# Shaping a minibinder against a UTRA domain

The starting design is a 67-residue minibinder that lays its first strand alongside a strand of its target, a UTRA domain-containing protein from Streptomyces.

Target: METAIRRDTAPSQVAELLGIASADQTVIRARHMYDGDRLVQLADSYVPVDVAEAASIESPDPGLGGIISRMRDAGFEQTEAIEEITLYAATSVEAEAFGVEVGSNLLQITHTGYTKTGRAVEVTVHRPSPGWVLRYSPPIS

Starting design: MRVIIHYYYDENGRAMARVTIIDDDGNVIEDEEYPLIYEDGVYYIEITFYDADKGVEVTVVARWPPQ

Co-folded model of the target and the binder:
């Protein structure tokens, strides 16, 4: 796994999910996840600066349990989450990364985590490689 | 098509997921709550659906809490 960390503004949709102004800074953790040599996921995590500083998550090595555990230990435990799963058209970036044509339909999962007070403290945009299947198996009844 | 999963703990502390599926016209075609499956120290849900407009079948194994 490769991780790049920076401070920057978030895309407008992400800023809206976090409940911050579009000009506000976030700590961005951009991750490339591999199975052996094969890239299987891109993941970009966006955290408000105050939360990221309190949880000390600007380090490439988040320690055991990852950034969610660090955020919990710093007082930002998530008790609810919403995931939105949609399709998007691959840009040249995803096309090169995953070996697909530009414009190919790819899966996007946008995860927003909330504390018990209702504050959105983390958004992660997951872009898995082609061939992921979203399977919903309702109870037999 | 949009799939929305709301992960939460109910009043008894039980891990739950509410799954909502919305078609491209904005109609809710699925809206159900399920207890999460607990295996290997995590809760998870497995979701498979077919997006007929894009001609693809999608299955996801989502984990809660996230990594």
């Amino acid at each position: 796994m490769e991780t790049a960390i920076r401070r920057d503004t978030a895309p407008s949709q992400v800023a809206e999910l976090l409940g911050i102004a579009s000009a506000d800074q976030t700590v961005i953790r951009a991750r490339h996840m591999y199975d052996g040599d094969r890239l299987v996921q891109l993941a970009d995590s966006y955290v408000p600066v105050d939360v990221a500083e309190a949880a000390s998550i600007e380090s490439p090595d988040p320690g055991l349990g990852g950034i969610i555990s660090r955020m919990r230990d710093a007082g930002f435990e998530q008790t609810e989450a919403i995931e939105e799963i949609t399709l998007y058209a691959a840009t040249s970036v995803e096309a090169e990364a995953f070996g697909v044509e530009v414009g190919s339909n790819l899966l996007q999962i946008t995860h927003t985590g909330y504390t018990k007070t209702g504050r959105a403290v983390e958004v992660t945009v997951h872009r898995p490689s082609p061939g992921w299947v979203l399977r919903y198996s309702p109870p037999i009844s | 098509m949009r799939v929305i999963i709301h992960y939460y703990y109910d009043e008894n502390g039980r891990a739950m997921a509410r799954v909502t599926i919305i078609d491209d016209d904005g109609n809710v075609i699925e809206d159900e709550e399920y207890p999460l499956i607990y295996e290997d120290g995590v809760y998870y849900i497995e979701i498979t659906f077919y997006d007929a407009d894009k001609g693809v079948e999608v299955t996801v194994v989502a984990r809660w809490p996230p990594q």

Binder residues Val3, Ile5 and Tyr7 form backbone hydrogen bonds with target Ile85, Glu83 and Ala81, respectively. The binder's fifth and sixth strands meet the target loop from Leu134 to Ser137. All structures and outcomes here are computed, and none is measured.

Each design makes one change to the incumbent, the best binder so far, and is compared with it.

## The first and fifth strands

Ile5 pairs its backbone with target Glu83. Does Ile5→Gly damage the interface? Yes, binding likely suffers, and the starting design stays. The model cannot place this binder reliably. Glycine can still make backbone hydrogen bonds, but its flexibility probably loosens the strand.

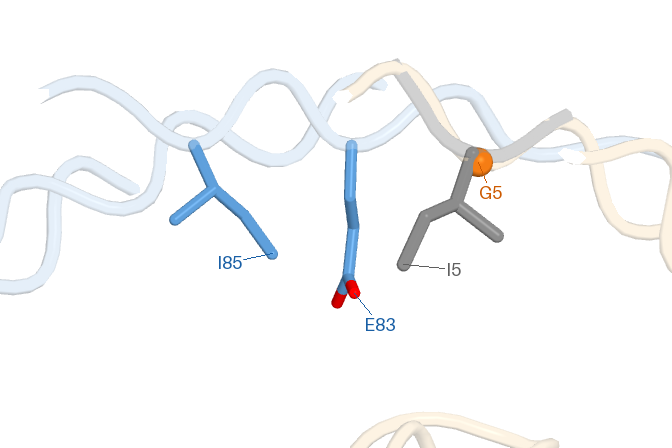
Ile5→Gly near target Glu83 and Ile85, with the old side chain gray, the new one orange and target residues blue. The close-ups each come from a single predicted structure, whose polar contacts are dashed; the description keeps to bonds found in a majority of the models.

Phe49, in the fifth strand, has no consistent contact with the target. Does Phe49→Tyr compromise binding? It is predicted to, and the change is dropped. The binder's position becomes uncertain. Contacts do not explain this, though the added hydroxyl might disturb the binder's own packing.

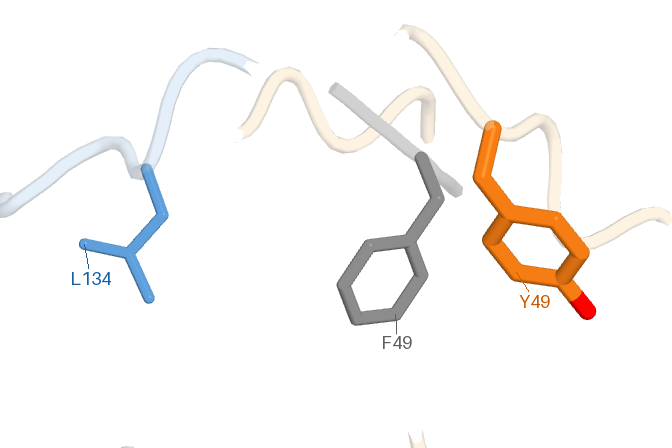
Phe49→Tyr, shown with target Leu134.

Arg2 forms a salt bridge with target Glu84 and rests against Thr86. What is the effect of Arg2→Tyr? It is unfavourable: predicted binding declines, so Arg2 stays. No dependable binding arrangement emerges, plausibly because tyrosine has no positive charge to offer the glutamate.

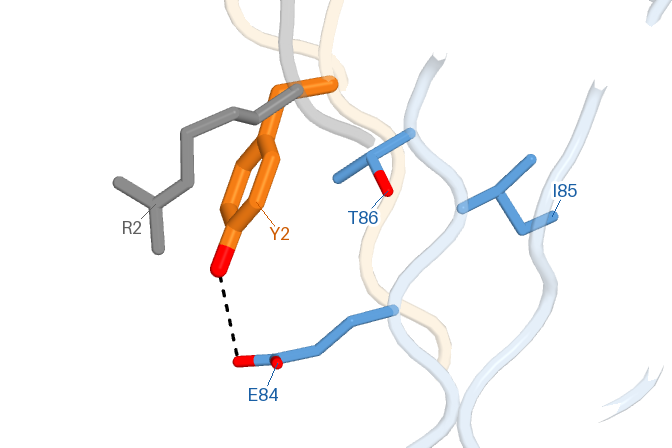
Arg2→Tyr beside target Glu84, Ile85 and Thr86.

## The loop at binder position 54

Lys54 lies against target Leu87 and Asn105. Does Lys54→Asp harm the interface? No, binding likely holds, though without a gain the incumbent remains. The shorter aspartate makes no lasting contact with the target, suggesting that lysine contributes little here.

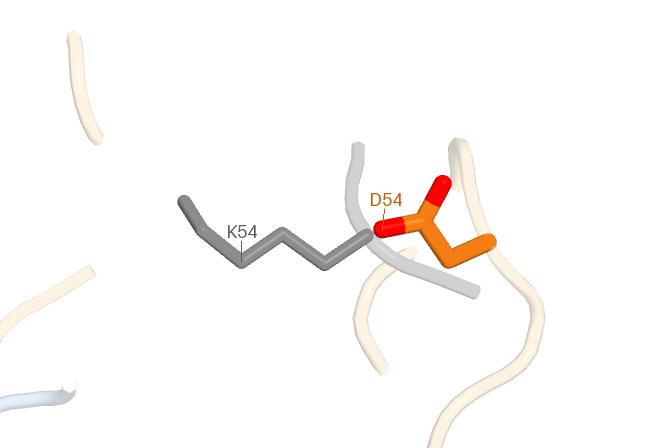
Lys54→Asp, with the old binder laid onto the new pose and no target residue close enough to draw.

Does Lys54→Arg, replacing that same lysine beside target Leu87 and Asn105, compromise binding? No, it greatly strengthens predicted binding, and this design becomes the incumbent. Arg54 keeps both neighbours and adds a hydrogen bond to the backbone of Leu87, while binder Val60 gains contact with target Ile85. Arginine's long reach and broad hydrogen-bonding tip may provide an anchor that neither lysine nor aspartate supplies.

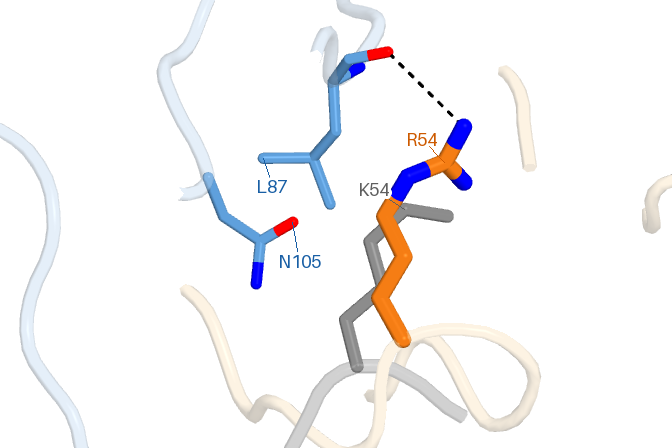
Lys54→Arg next to target Leu87 and Asn105.

## Along target residues 78 to 84

Ile4 only grazes target Ile82, Glu83 and Glu84. How does Ile4→Val affect binding? The effect is neutral in the model, and Ile4 is kept. Valine brushes the same residues. Both side chains branch close to the backbone and suit a strand, so the missing carbon seems unimportant.

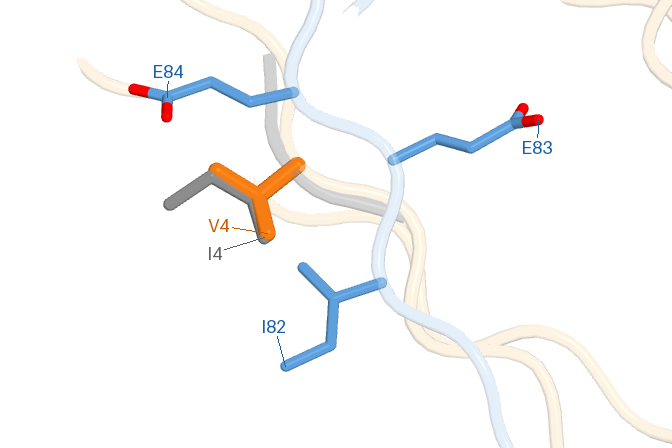
Ile4→Val alongside target Ile82, Glu83 and Glu84.

Trp64, in the sixth strand, covers target Gln78, Thr79, Glu80 and Ala81. Does Trp64→Met damage the interface? Yes, binding likely suffers badly, and the change is discarded. The model finds no convincing placement for the binder. A thin, flexible methionine probably cannot replace the broad, rigid surface of tryptophan.

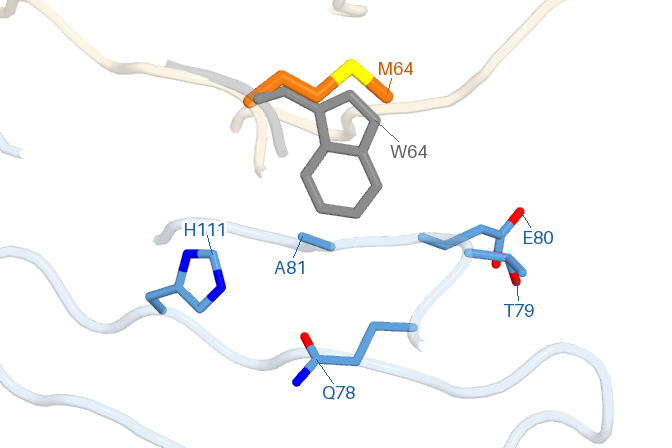
Trp64→Met with target Gln78, Thr79, Glu80, Ala81 and His111.

Tyr7 pairs its backbone with target Ala81, leans on Ala81 and Glu83, and hydrogen-bonds to Glu83. Is binding compromised by Tyr7→Phe? No, it is predicted to be much stronger, making this the incumbent. Phe7 preserves the backbone pairing and ring contacts but gives up the hydrogen bond to Glu83, and binder Thr59 stops resting on target Arg135. These losses do not explain the gain. Possibly the hydroxyl costs more to pull out of water than its bond repays.

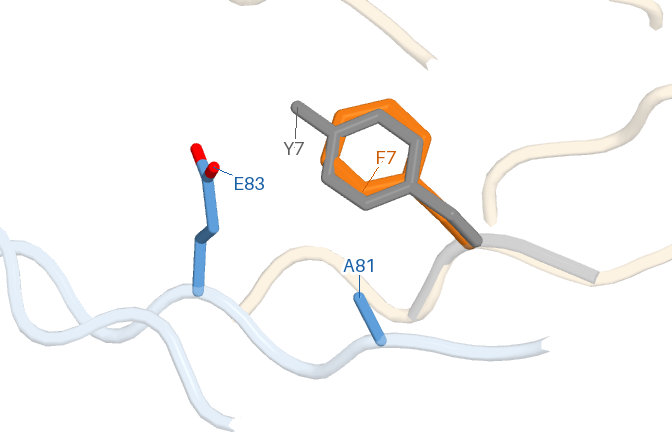
Tyr7→Phe against target Ala81 and Glu83.

Tyr8 sits against target Glu80. What does Tyr8→Phe do to binding? The modelled effect is unfavourable, so Tyr8 stays. Phenylalanine still touches Glu80, leaving the cause unclear, although a more polar ring may suit this acidic neighbour. The same substitution can have opposite effects at adjacent positions.

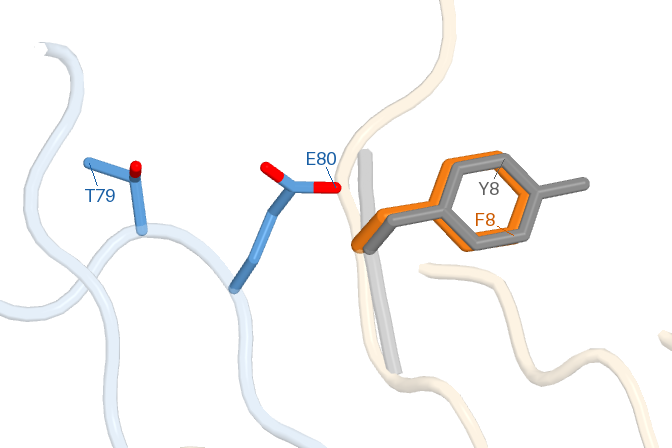
Tyr8→Phe near target Thr79 and Glu80.

## The amino terminus and first strand

Met1 makes only glancing contact with target Ile85, Thr86 and Leu87. Does Met1→Gly hurt the interface? Yes, binding is expected to suffer greatly, and the incumbent stands. The binder has no reliable placement. Such light contacts hardly account for the decline, but glycine might let the start of the strand fray.

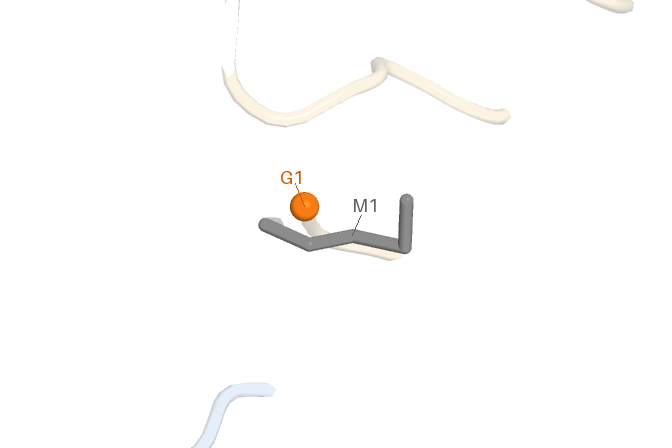
Met1→Gly, with no target residue close enough to draw.

Val3 meets target Ile85 through both backbone hydrogen bonding and side-chain packing. Does Val3→Leu compromise binding? Yes, predicted binding weakens, and Val3 is retained. Leucine keeps these interactions and binder Ile5 now touches Ile85 too, but Trp64 loses contact with target Gln78 and Ala81. The larger side chain may shift the binder enough to loosen the far end of the interface.

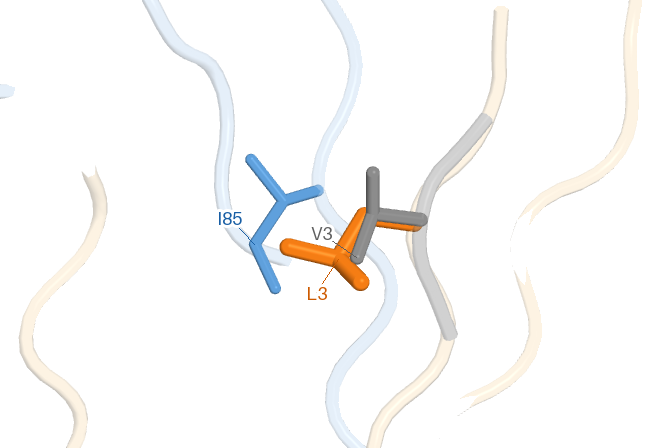
Val3→Leu against target Ile85.

Ile4 still skims target Ile82, Glu83 and Glu84. What is the effect of Ile4→Val now that the incumbent carries Arg54 and Phe7? It is neutral: computed binding is essentially unaltered, and Ile4 remains. Valine makes the same faint contacts, again suggesting that either residue serves.

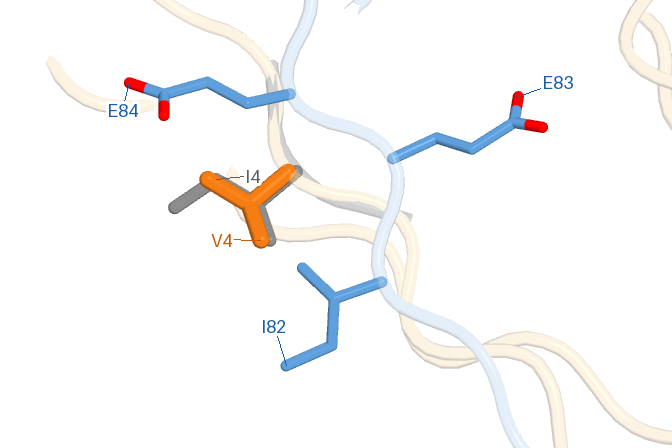
Ile4→Val in this incumbent, with target Ile82, Glu83 and Glu84.

Phe7 pairs its backbone with target Ala81 and lays its ring on Ala81 and Glu83. Does Phe7→Arg damage the interface? Yes, binding likely falls sharply, so Phe7 stays. The model no longer settles on a trustworthy complex. Despite the nearby glutamate, this site appears to prefer a nonpolar ring, with phenylalanine ahead of tyrosine and charged arginine a poor fit.

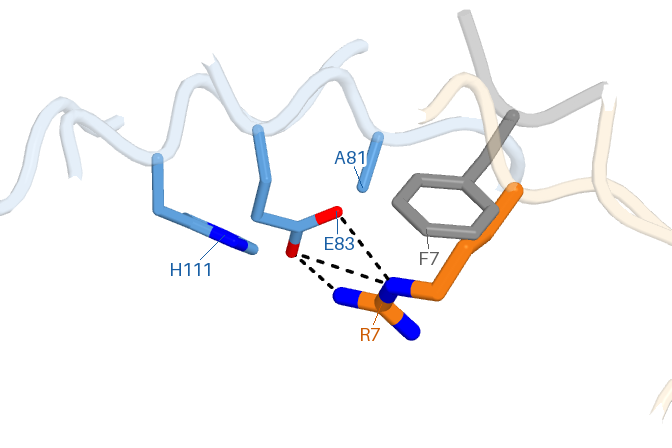
Phe7→Arg with target Ala81, Glu83 and His111.

## The sixth strand and the target's acidic residues

Ala62 scarcely reaches target Glu83. Does Ala62→Arg compromise binding? No, it strengthens binding in the prediction, and this design takes over as incumbent. Arg62 forms a salt bridge with Glu83 and lies against target Ile109. Its length probably lets it bridge a gap that alanine leaves open, supplying charge while Phe7 stays in place.

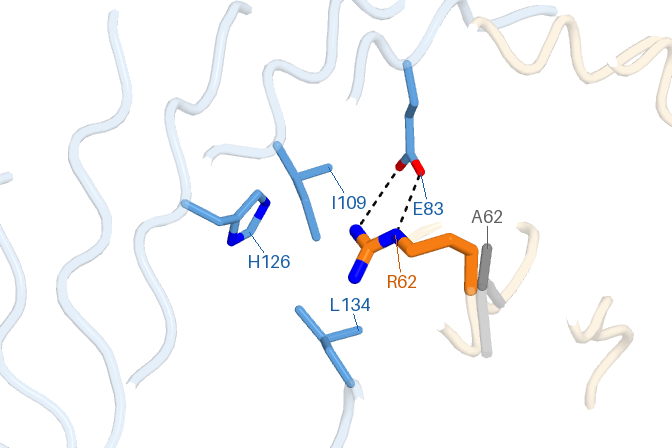
Ala62→Arg among target Glu83, Ile109, His126 and Leu134.

Glu57 lightly brushes target Tyr136 and Ser137. How does Glu57→Gln affect binding? Predicted binding is about the same, and the change is not kept. Glutamine grazes target Leu134, Arg135 and Tyr136. With neither residue firmly engaged, the charge seems to matter little.

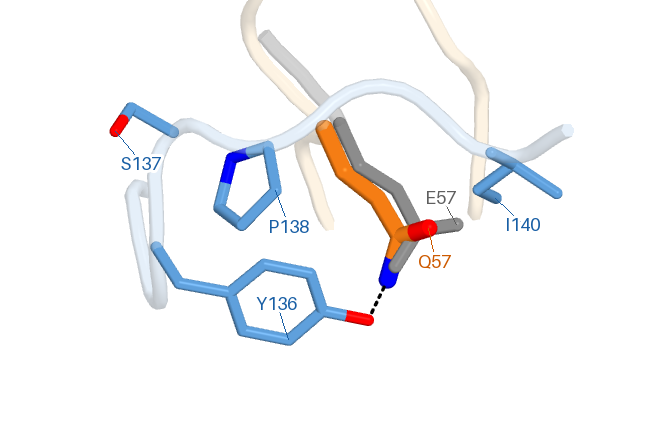
Glu57→Gln near target Tyr136, Ser137, Pro138 and Ile140.

Arg2 still forms its salt bridge with target Glu84 and touches Thr86. Does Arg2→Lys damage the interface? No, binding likely holds, and the incumbent stays. Lysine preserves the salt bridge and lies against both residues. Set beside the tyrosine result, this suggests that a long, positively charged side chain is what counts.

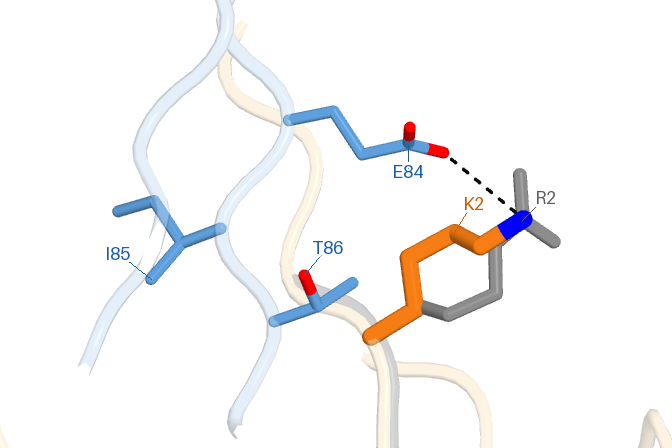
Arg2→Lys beside target Glu84, Ile85 and Thr86.

## The whole interface

The best design carries Lys54→Arg + Tyr7→Phe + Ala62→Arg. It is predicted to bind far better than the starting design, and its interface is modelled with confidence.

Final design: MRVIIHFYYDENGRAMARVTIIDDDGNVIEDEEYPLIYEDGVYYIEITFYDADRGVEVTVVRRWPPQ

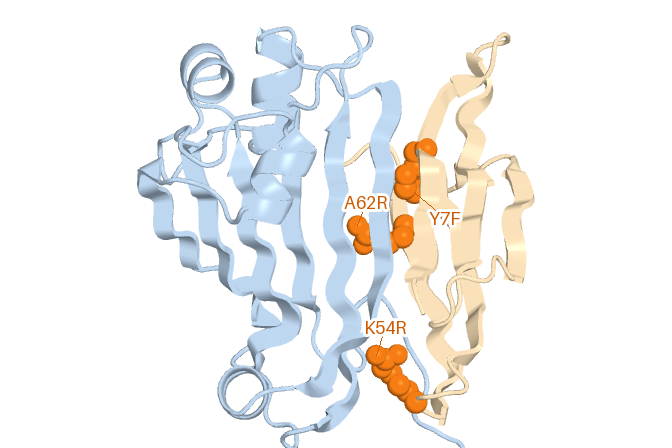
The final complex, with the target pale blue, the binder pale orange and side chains that differ from the start as orange spheres.

## What this target wants

The predictions favour a firm binder strand paired with target Ala81, Glu83 and Ile85 through binder positions 7, 5 and 3. They prefer phenylalanine at 7, isoleucine over glycine at 5, and compact valine at 3. Broad aromatic side chains suit the region around target Glu80, with tyrosine favoured at 8 and tryptophan at 64.

They also favour positive charge where it can reach an acid: arginine or lysine at binder position 2 for target Glu84, and arginine at 62 for Glu83. Arginine is preferred at 54 too, against target Leu87 and Asn105, although its backbone hydrogen bond is not seen in the final model. Binder positions 4 and 57 tolerate the conservative changes tried.

The predictions argue against glycine at binder positions 1 or 5, tyrosine at 2 or 49, leucine at 3, arginine at 7, phenylalanine at 8 and methionine at 64.